The surface covered by this nanobody combines one side of a helix with neighbouring strands and loops, mixing nonpolar side chains with lysine and arginine. It belongs to a DUF493 domain-containing protein from Spirochaetaceae. All structures and binding effects described here are computed rather than measured.

Target sequence: MKQELQFPLIYDLRVIYGGVATEGISKITRLLKDLSIECCNEVIKPGGKPNLSRLAFSITLISKEQMDSLYSNLNSVPGIKWAT

Starting nanobody: QVQLVESGGGLVQAGGSLRLSCAASRSDYRMYRVGWYRQAPGKQRELVADIKVFAIINYADSVKGRFTIARDNAKNTAYLQMNSLKPEDTAVYYCNAIVENGDLLELWGQGTQVTVSS

The predicted pose of the binder on its target:
């Protein structure tokens, strides 16, 4: 049986941002828009601090190319401390 | 409270190897992001290697191919394997990590000296 990613894929993007939550949300939602990635929900998760936010984004990935672009672009965003 | 503890530094001849370790001082803290930085006398602190986005590893150009960052989840410990050491690698090496036990903390270690003799 062949295993393939099936698109559209609903993905829970989780981010630790080194700053205030609203700044992180704005920065990441702008990136998602620039990559044409639909985001239907943004959540500020508990356990953060004013300078260290926990964020989650419910996104829809429509292709492997879009997924790879997301990973590559997130790695270059200043302020992102960790993402998966 | 919780601290990052670096170990494995020391004096080594050029061409030699060292392995640095970084662990949280309390076992009930989970490490997320891990990074290694270094600072030579009279120079600015620089990133050496980190693991952050989807386990993508970033290395400084000056250490690519010689240094390897790794993590042992069973021991909750991060490592920096340093091979083919050069006198230019002489610096204090610092571990930086995001740790968590309920709340997130960003921590820096106190540093470990690495000295590479020619």
């Amino acid at each position: 049986m062949k295993q393939e990613l099936q698109f559209p894929l609903i993905y829970d993007l989780r981010v630790i941002y080194g700053g205030v939550a609203t700044e992180g949300i704005s920065k990441i939602t702008r990136l998602l828009k620039d990559l044409s990635i639909e985001c239907c929900n943004e959540v500020i998760k508990p356990g953060g601090k004013p300078n260290l936010s926990r964020l989650a984004f419910s996104i829809t990935l429509i292709s492997k190319e879009q997924m790879d672009s997301l990973y590559s672009n997130l790695n270059s965003v200043p302020g992102i401390k960790w993402a998966t | 409270q919780v601290q990052l503890v670096e170990s494995g530094g020391g004096l080594v001849q050029a061409g030699g190897s060292l392995r640095l370790s970084c662990a949280a001082s309390r076992s009930d803290y989970r490490m997320y992001r891990v990074g290694w930085y270094r600072q030579a006398p009279g120079k600015q602190r620089e990133l050496v290697a980190d693991i952050k986005v989807f386990a993508i590893i970033n290395y400084a150009d000056s250490v690519k191919g010689r240094f390897t960052i790794a993590r042992d989840n069973a021991k909750n410990t991060a490592y920096l394997q340093m091979n083919s050491l050069k006198p230019e690698d002489t610096a204090v090496y610092y571990c930086n990590a995001i740790v968590e036990n309920g709340d997130l903390l960003e921590l820096w270690g106190q540093g470990t000296q690495v000295t590479v003799s020619s």

Numbering runs sequentially along each chain, without an antibody scheme. Edits are always in the binder, and each design is compared with the parent sequence, the best one so far.

Do K52W and L104I reduce the binder's affinity for the target? Yes, predicted affinity falls sharply, and neither edit is kept. In the parent sequence, K52 in CDR2 makes a backbone hydrogen bond with target A83. L104 in CDR3 makes another with target G47 while resting against target I16, L52 and R54. The variant has no reliable bound structure, so either the bulky tryptophan or the differently branched isoleucine could be responsible.

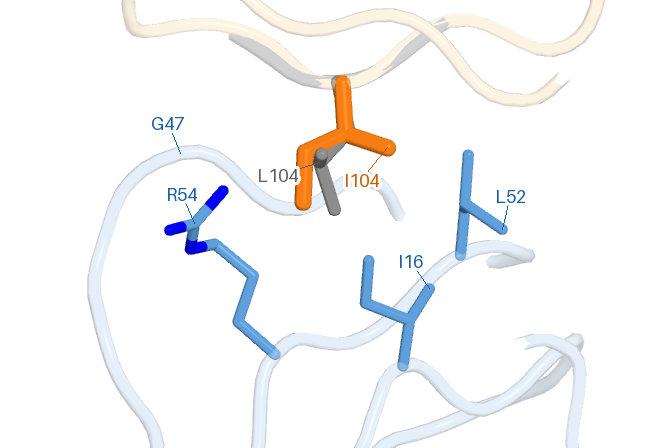
L104I is overlaid on the parent pose, with the old side chain gray, the new one orange and target I16, G47, L52 and R54 blue. Throughout, dashed lines are the polar contacts of just the one model drawn; the text follows the consensus of the predictions, so the two can differ.

Does the design with Y32R, V53G and A55R show enhanced affinity over the parent sequence? Yes, the prediction improves, and all three edits carry forward. In CDR2, A55 has no stable partner, whereas R55 forms a salt bridge with target D68 and lies against target Y71. R32 in CDR1 retains the tyrosine's contacts with target I16 and W82, while G53 gives up the valine's packing against target L74, N75 and A83. Nearby, binder K52 gains a hydrogen bond to the backbone of target I80, and binder F54 loses some packing. The new polar contacts may outweigh the losses, but no single edit can be credited.

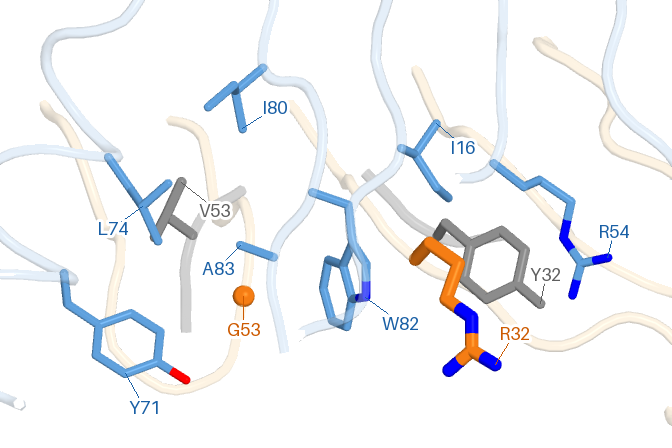
V53G and Y32R are shown with target I16, L74, W82 and A83.

Is the combination of G102N, D103N and L104R favourable or unfavourable for binding? It is predicted to be strongly unfavourable and is dropped. G102 and D103 in CDR3 only graze the target, while L104 is well packed. No dependable pose emerges, but arginine would bring positive charge to a largely nonpolar spot beside target R54. Losing the glycine's flexibility may also matter.

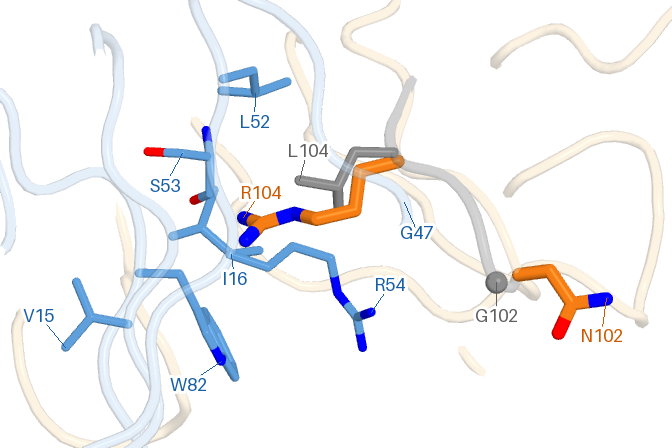
L104R and G102N are overlaid on the parent pose near target I16, G47, L52 and R54.

Which direction does affinity move with R33Y and D103N? Upward in the prediction, so both edits stay. Y33 in CDR1 lies against target K81 as the arginine does, and N103, like the aspartate, only brushes target G47. Removing a positive charge beside a lysine may help. The contacts themselves do not explain the gain, since binder K52 loses its bond to target I80 and binder R55 its packing against target Y71.

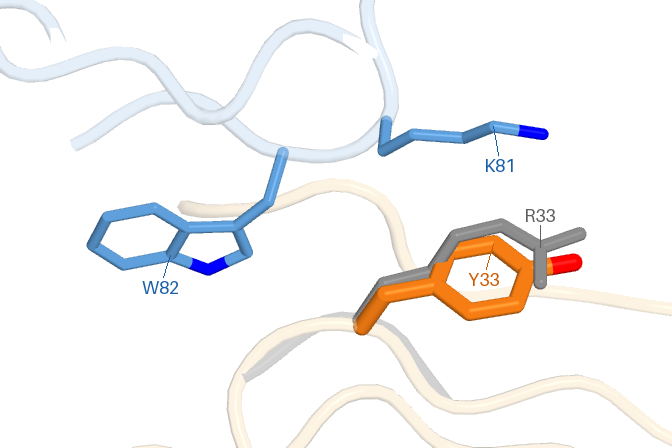
R33Y is shown with target K81 and W82.

Do I98V and E100D reduce affinity? No, they raise the computed affinity and join the parent sequence. Both shorten a CDR3 side chain. V98 still meets target I16 and L52, though here it lacks the isoleucine's contact with target K81, and D100 preserves the salt bridge to target R54. With no contact gained, an easier fit for the loop is only a guess.

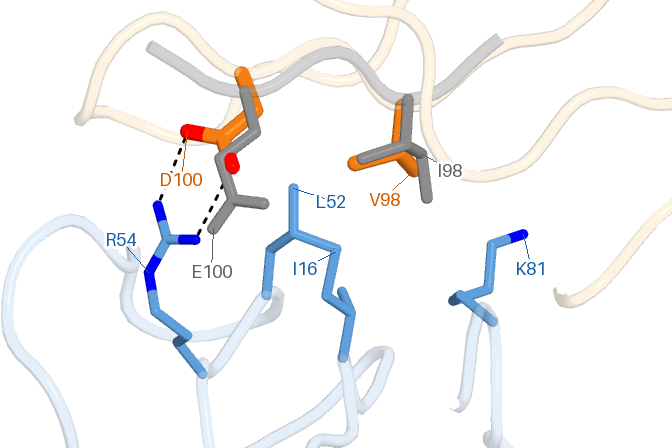
I98V and E100D are shown with target I16, L52, R54 and K81.

Does the design with N96D and L104Y show enhanced affinity? No, predicted affinity is greatly diminished, and the parent sequence stands. N96 in CDR3 scarcely reaches target K81, so L104 has more contacts to lose. Tyrosine may be too large for the space by target I16, L52 and R54, but the edits come together and the variant cannot be placed reliably.

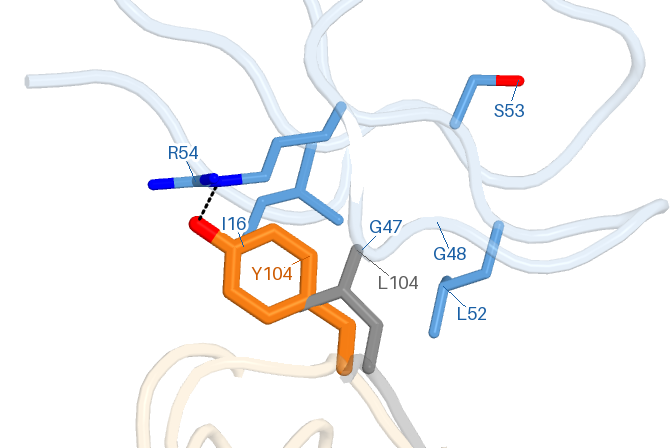
L104Y is shown with target I16, G47, L52 and R54.

Are I56F and N58R favourable or unfavourable together? Unfavourable, as modelled, and both are discarded. In CDR2, F56 extends the isoleucine's packing from target Y71 and N75 to L74 and A83 as well. However, R58 loses the asparagine's hydrogen bond to target N75, and binder V98 parts from target I16. The extra packing apparently fails to repay those losses.

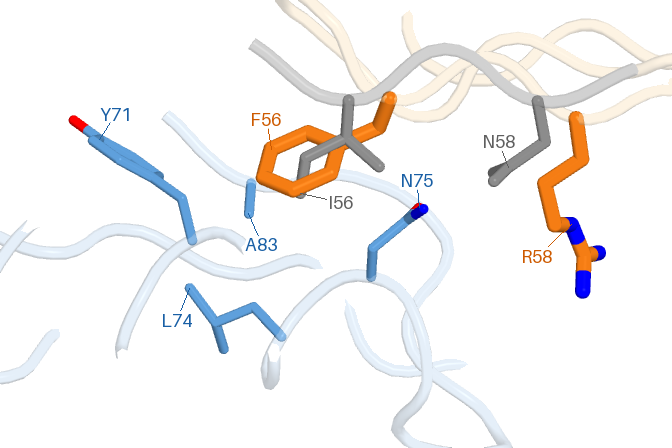
I56F and N58R are shown with target Y71, L74, N75 and A83.

Which way does affinity move with Y33Q? It is predicted to move downward, so Y33 stays. Both side chains contact target K81, but a flat aromatic ring probably suits the lysine's long, charge-tipped chain better than a flexible amide does.

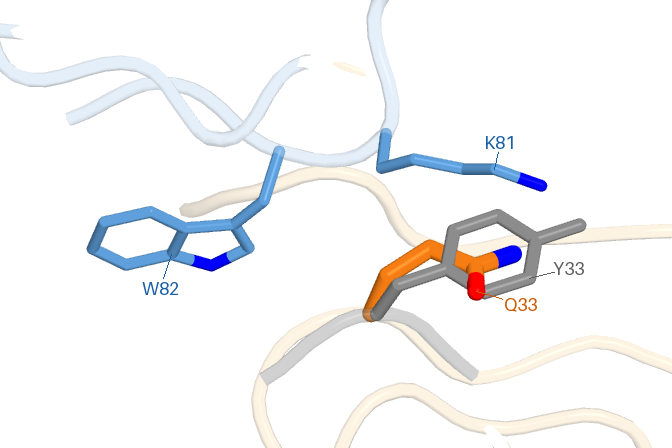
Y33Q is shown with target K81 and W82.

Does I56P reduce the binder's affinity? No, it raises predicted affinity and is adopted. Proline gives up the isoleucine's contact with target Y71, but stays against target N75 and hydrogen bonds to it through the binder's backbone. Binder K52 now bonds to both the side chain and backbone of that asparagine, and binder F54 regains target Y71. Proline's restricted backbone may hold CDR2 in a shape that positions its neighbours well.

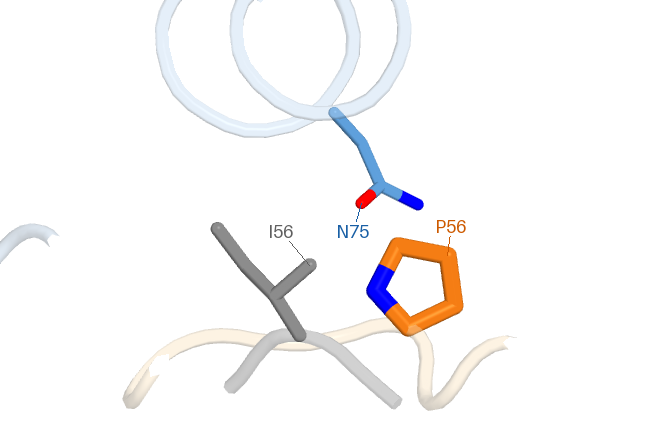
I56P is shown beside target N75, with the old binder overlaid on the new pose.

Does the design with F54L and L105F show enhanced affinity? No, computed affinity is diminished, and neither edit survives. Leucine keeps most of the phenylalanine's partners but misses target I80, and binder P56 loses its packing against target N75. In CDR3, F105 turns a marginal contact with target K49 into a fuller one, which seems insufficient to offset a looser CDR2.

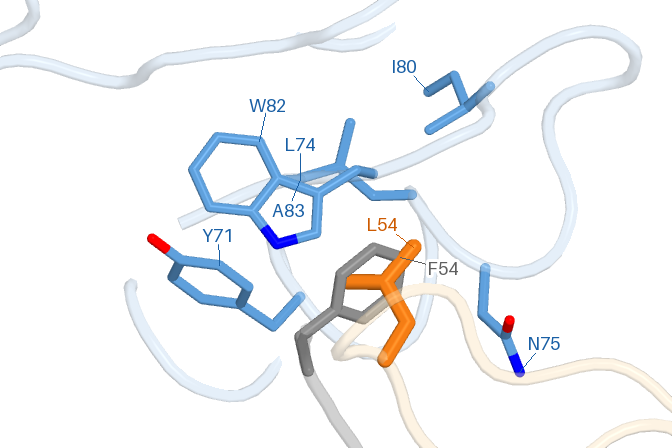
F54L is shown with target Y71, L74, N75, I80 and A83.

Is N103Y favourable or unfavourable for binding? Neither; it looks neutral in the prediction, and N103 remains. Asparagine skims target G47 and R54, while tyrosine settles against that glycine. This position seems peripheral enough that added contact brings little benefit.

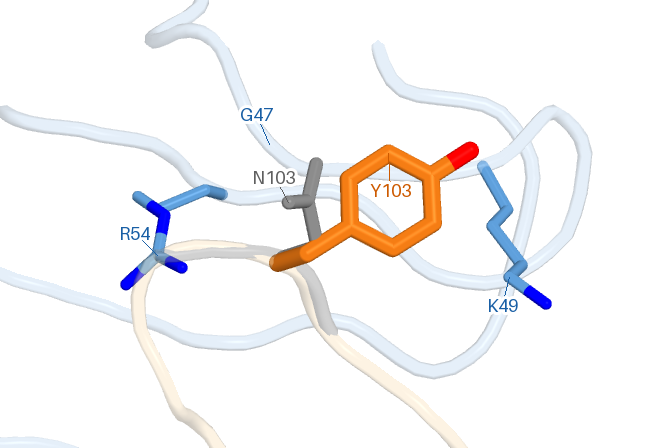
N103Y is shown with target G47, K49 and R54.

Which direction does affinity take with R32F and Y33W? Steeply downward, as computed, so both are rejected. In the parent sequence, these CDR1 positions cover target I16, W82 and K81. Adjacent phenylalanine and tryptophan rings may crowd that surface, although there is no trustworthy pose to show it.

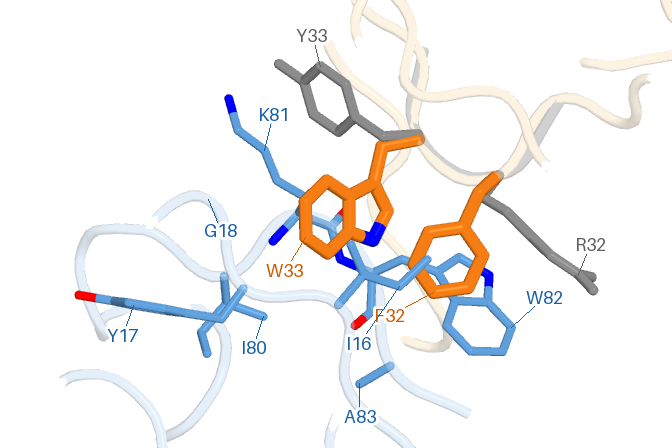
Y33W and R32F are overlaid on the parent pose near target I16, K81 and W82.

Do P56I, D100E and L105P reduce affinity? Yes, the predicted loss is large, and none is kept. I56 recovers target Y71, but the hydrogen bonds from binder positions 52 and 56 to target N75 disappear, and binder F54 loses target I80. E100 maintains the salt bridge to target R54, and P105, like the leucine, makes little contact. The lost bonds are a plausible cause, though proline could also strain CDR3.

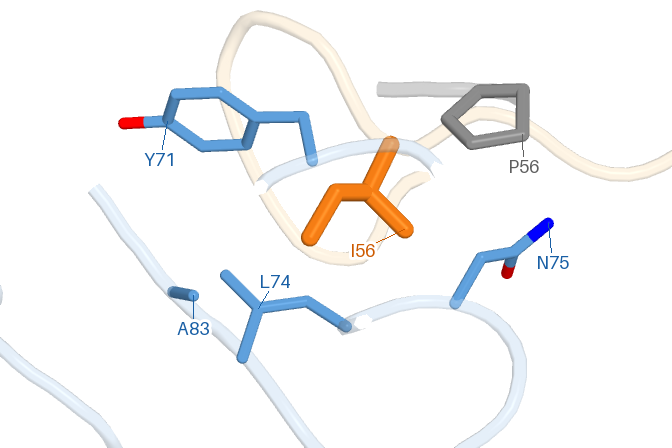
P56I is shown with target Y71, L74, N75 and A83, with the old binder overlaid on the new pose.

Does the P56V design show enhanced affinity? No, modelled affinity is diminished, so proline stays. Valine still touches target N75, but neither it nor binder K52 hydrogen bonds there, and binder F54 loses target Y71. A salt bridge from binder R55 to target D68 returns without making up the difference. This single edit supports the idea that proline organises the loop.

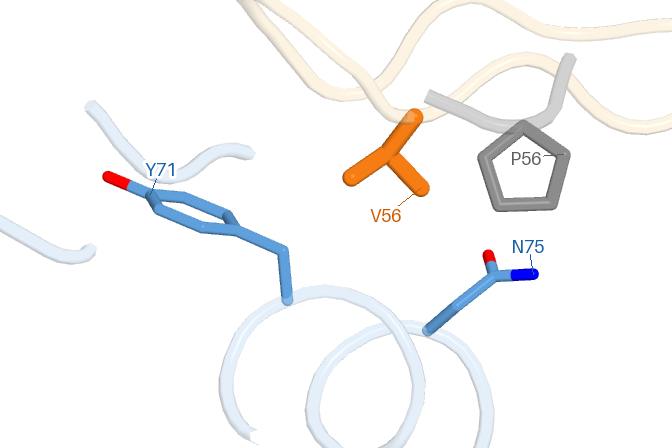
P56V is shown with target Y71 and N75.

Is pairing Y33F with P56L favourable or unfavourable? The prediction is unfavourable, leaving the parent sequence unchanged. F33 still meets target K81, and L56 spreads across target Y71, L74, N75 and A83. Binder R55 and I57 gain polar contacts with target D68 and N75, respectively. Yet binder positions 52 and 56 again lose their hydrogen bonds to target N75, which may matter more, although the missing tyrosine hydroxyl could contribute.

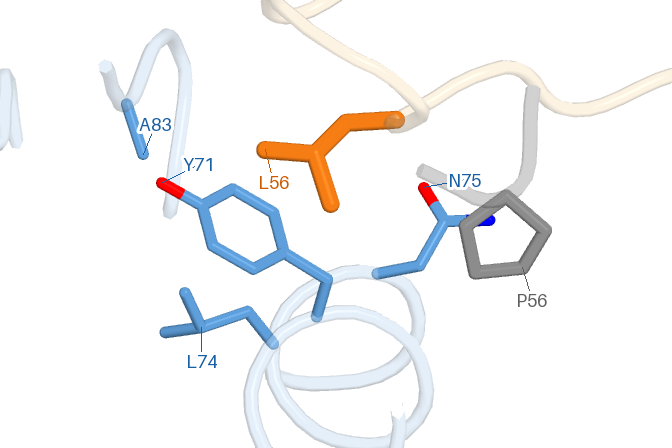
P56L is shown with target Y71, L74, N75 and A83, with the old binder overlaid on the new pose.

Where does affinity go with F54L and L104S? Far downward in the prediction, and both edits are set aside. The pair shrinks nonpolar side chains on two patches, one around target L74 and I80 and the other around target I16 and L52. Lost packing is a reasonable inference, but the bound arrangement is too uncertain to confirm it.

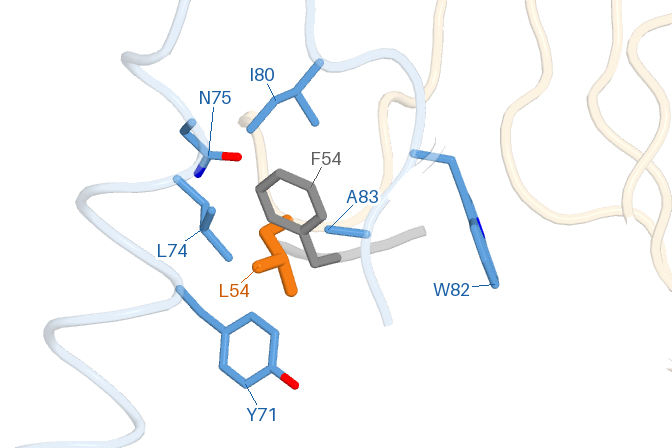
F54L is shown among target Y71, L74, N75, I80, W82 and A83.

Does F54S reduce the binder's affinity? Yes, it lowers predicted affinity, so the phenylalanine remains. Serine trades the ring's packing against target Y71, L74, N75, I80 and A83 for a hydrogen bond to the backbone of target T84. Binder K52 also loses its bond to the backbone of target N75. A small polar group appears to be a poor substitute on this broad, mostly nonpolar patch.

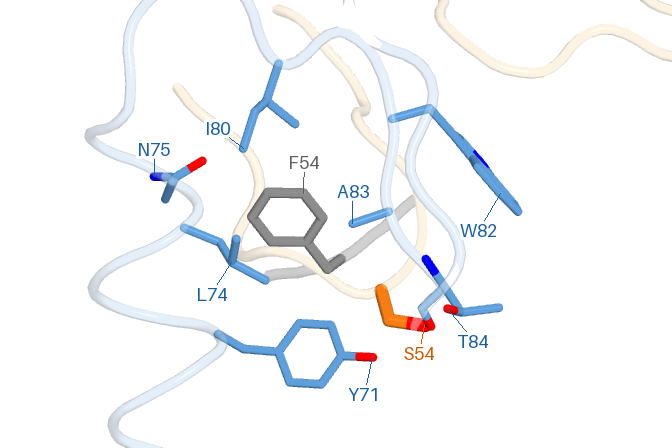
F54S is shown with target Y71, L74, N75, I80, A83 and T84.

The best design overall carries Y32R, R33Y, V53G, A55R, I56P, I98V, E100D and D103N. It has a confidently modelled interface and is predicted to bind far better than the starting nanobody.

Final sequence: QVQLVESGGGLVQAGGSLRLSCAASRSDYRMRYVGWYRQAPGKQRELVADIKGFRPINYADSVKGRFTIARDNAKNTAYLQMNSLKPEDTAVYYCNAVVDNGNLLELWGQGTQVTVSS

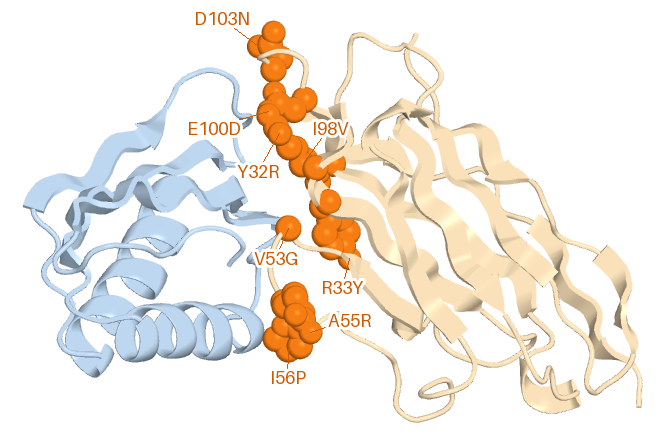
The final complex shows the target in pale blue and the binder in pale orange, with side chains that differ from the start as orange spheres.

Against this target, the predictions favour two nonpolar anchors: binder F54, an aromatic ring against target Y71, L74 and I80, and binder L104, against target I16, L52 and R54. They also favour hydrogen bonds to target N75 from binder K52, P56 and N58, with proline preferred to the aliphatic alternatives tried. Binder Y33 suits target K81, binder R32 covers target I16 and W82, and CDR3 does well with a compact V98 and an acidic D100 facing target R54.

The predictions argue against shrinking binder F54, putting glutamine at position 33, combining F32 with W33, or trading the hydrogen bonds to target N75 for more packing. Every design that replaces binder L104 fares far worse, always alongside other edits, so keeping that leucine is the cautious choice.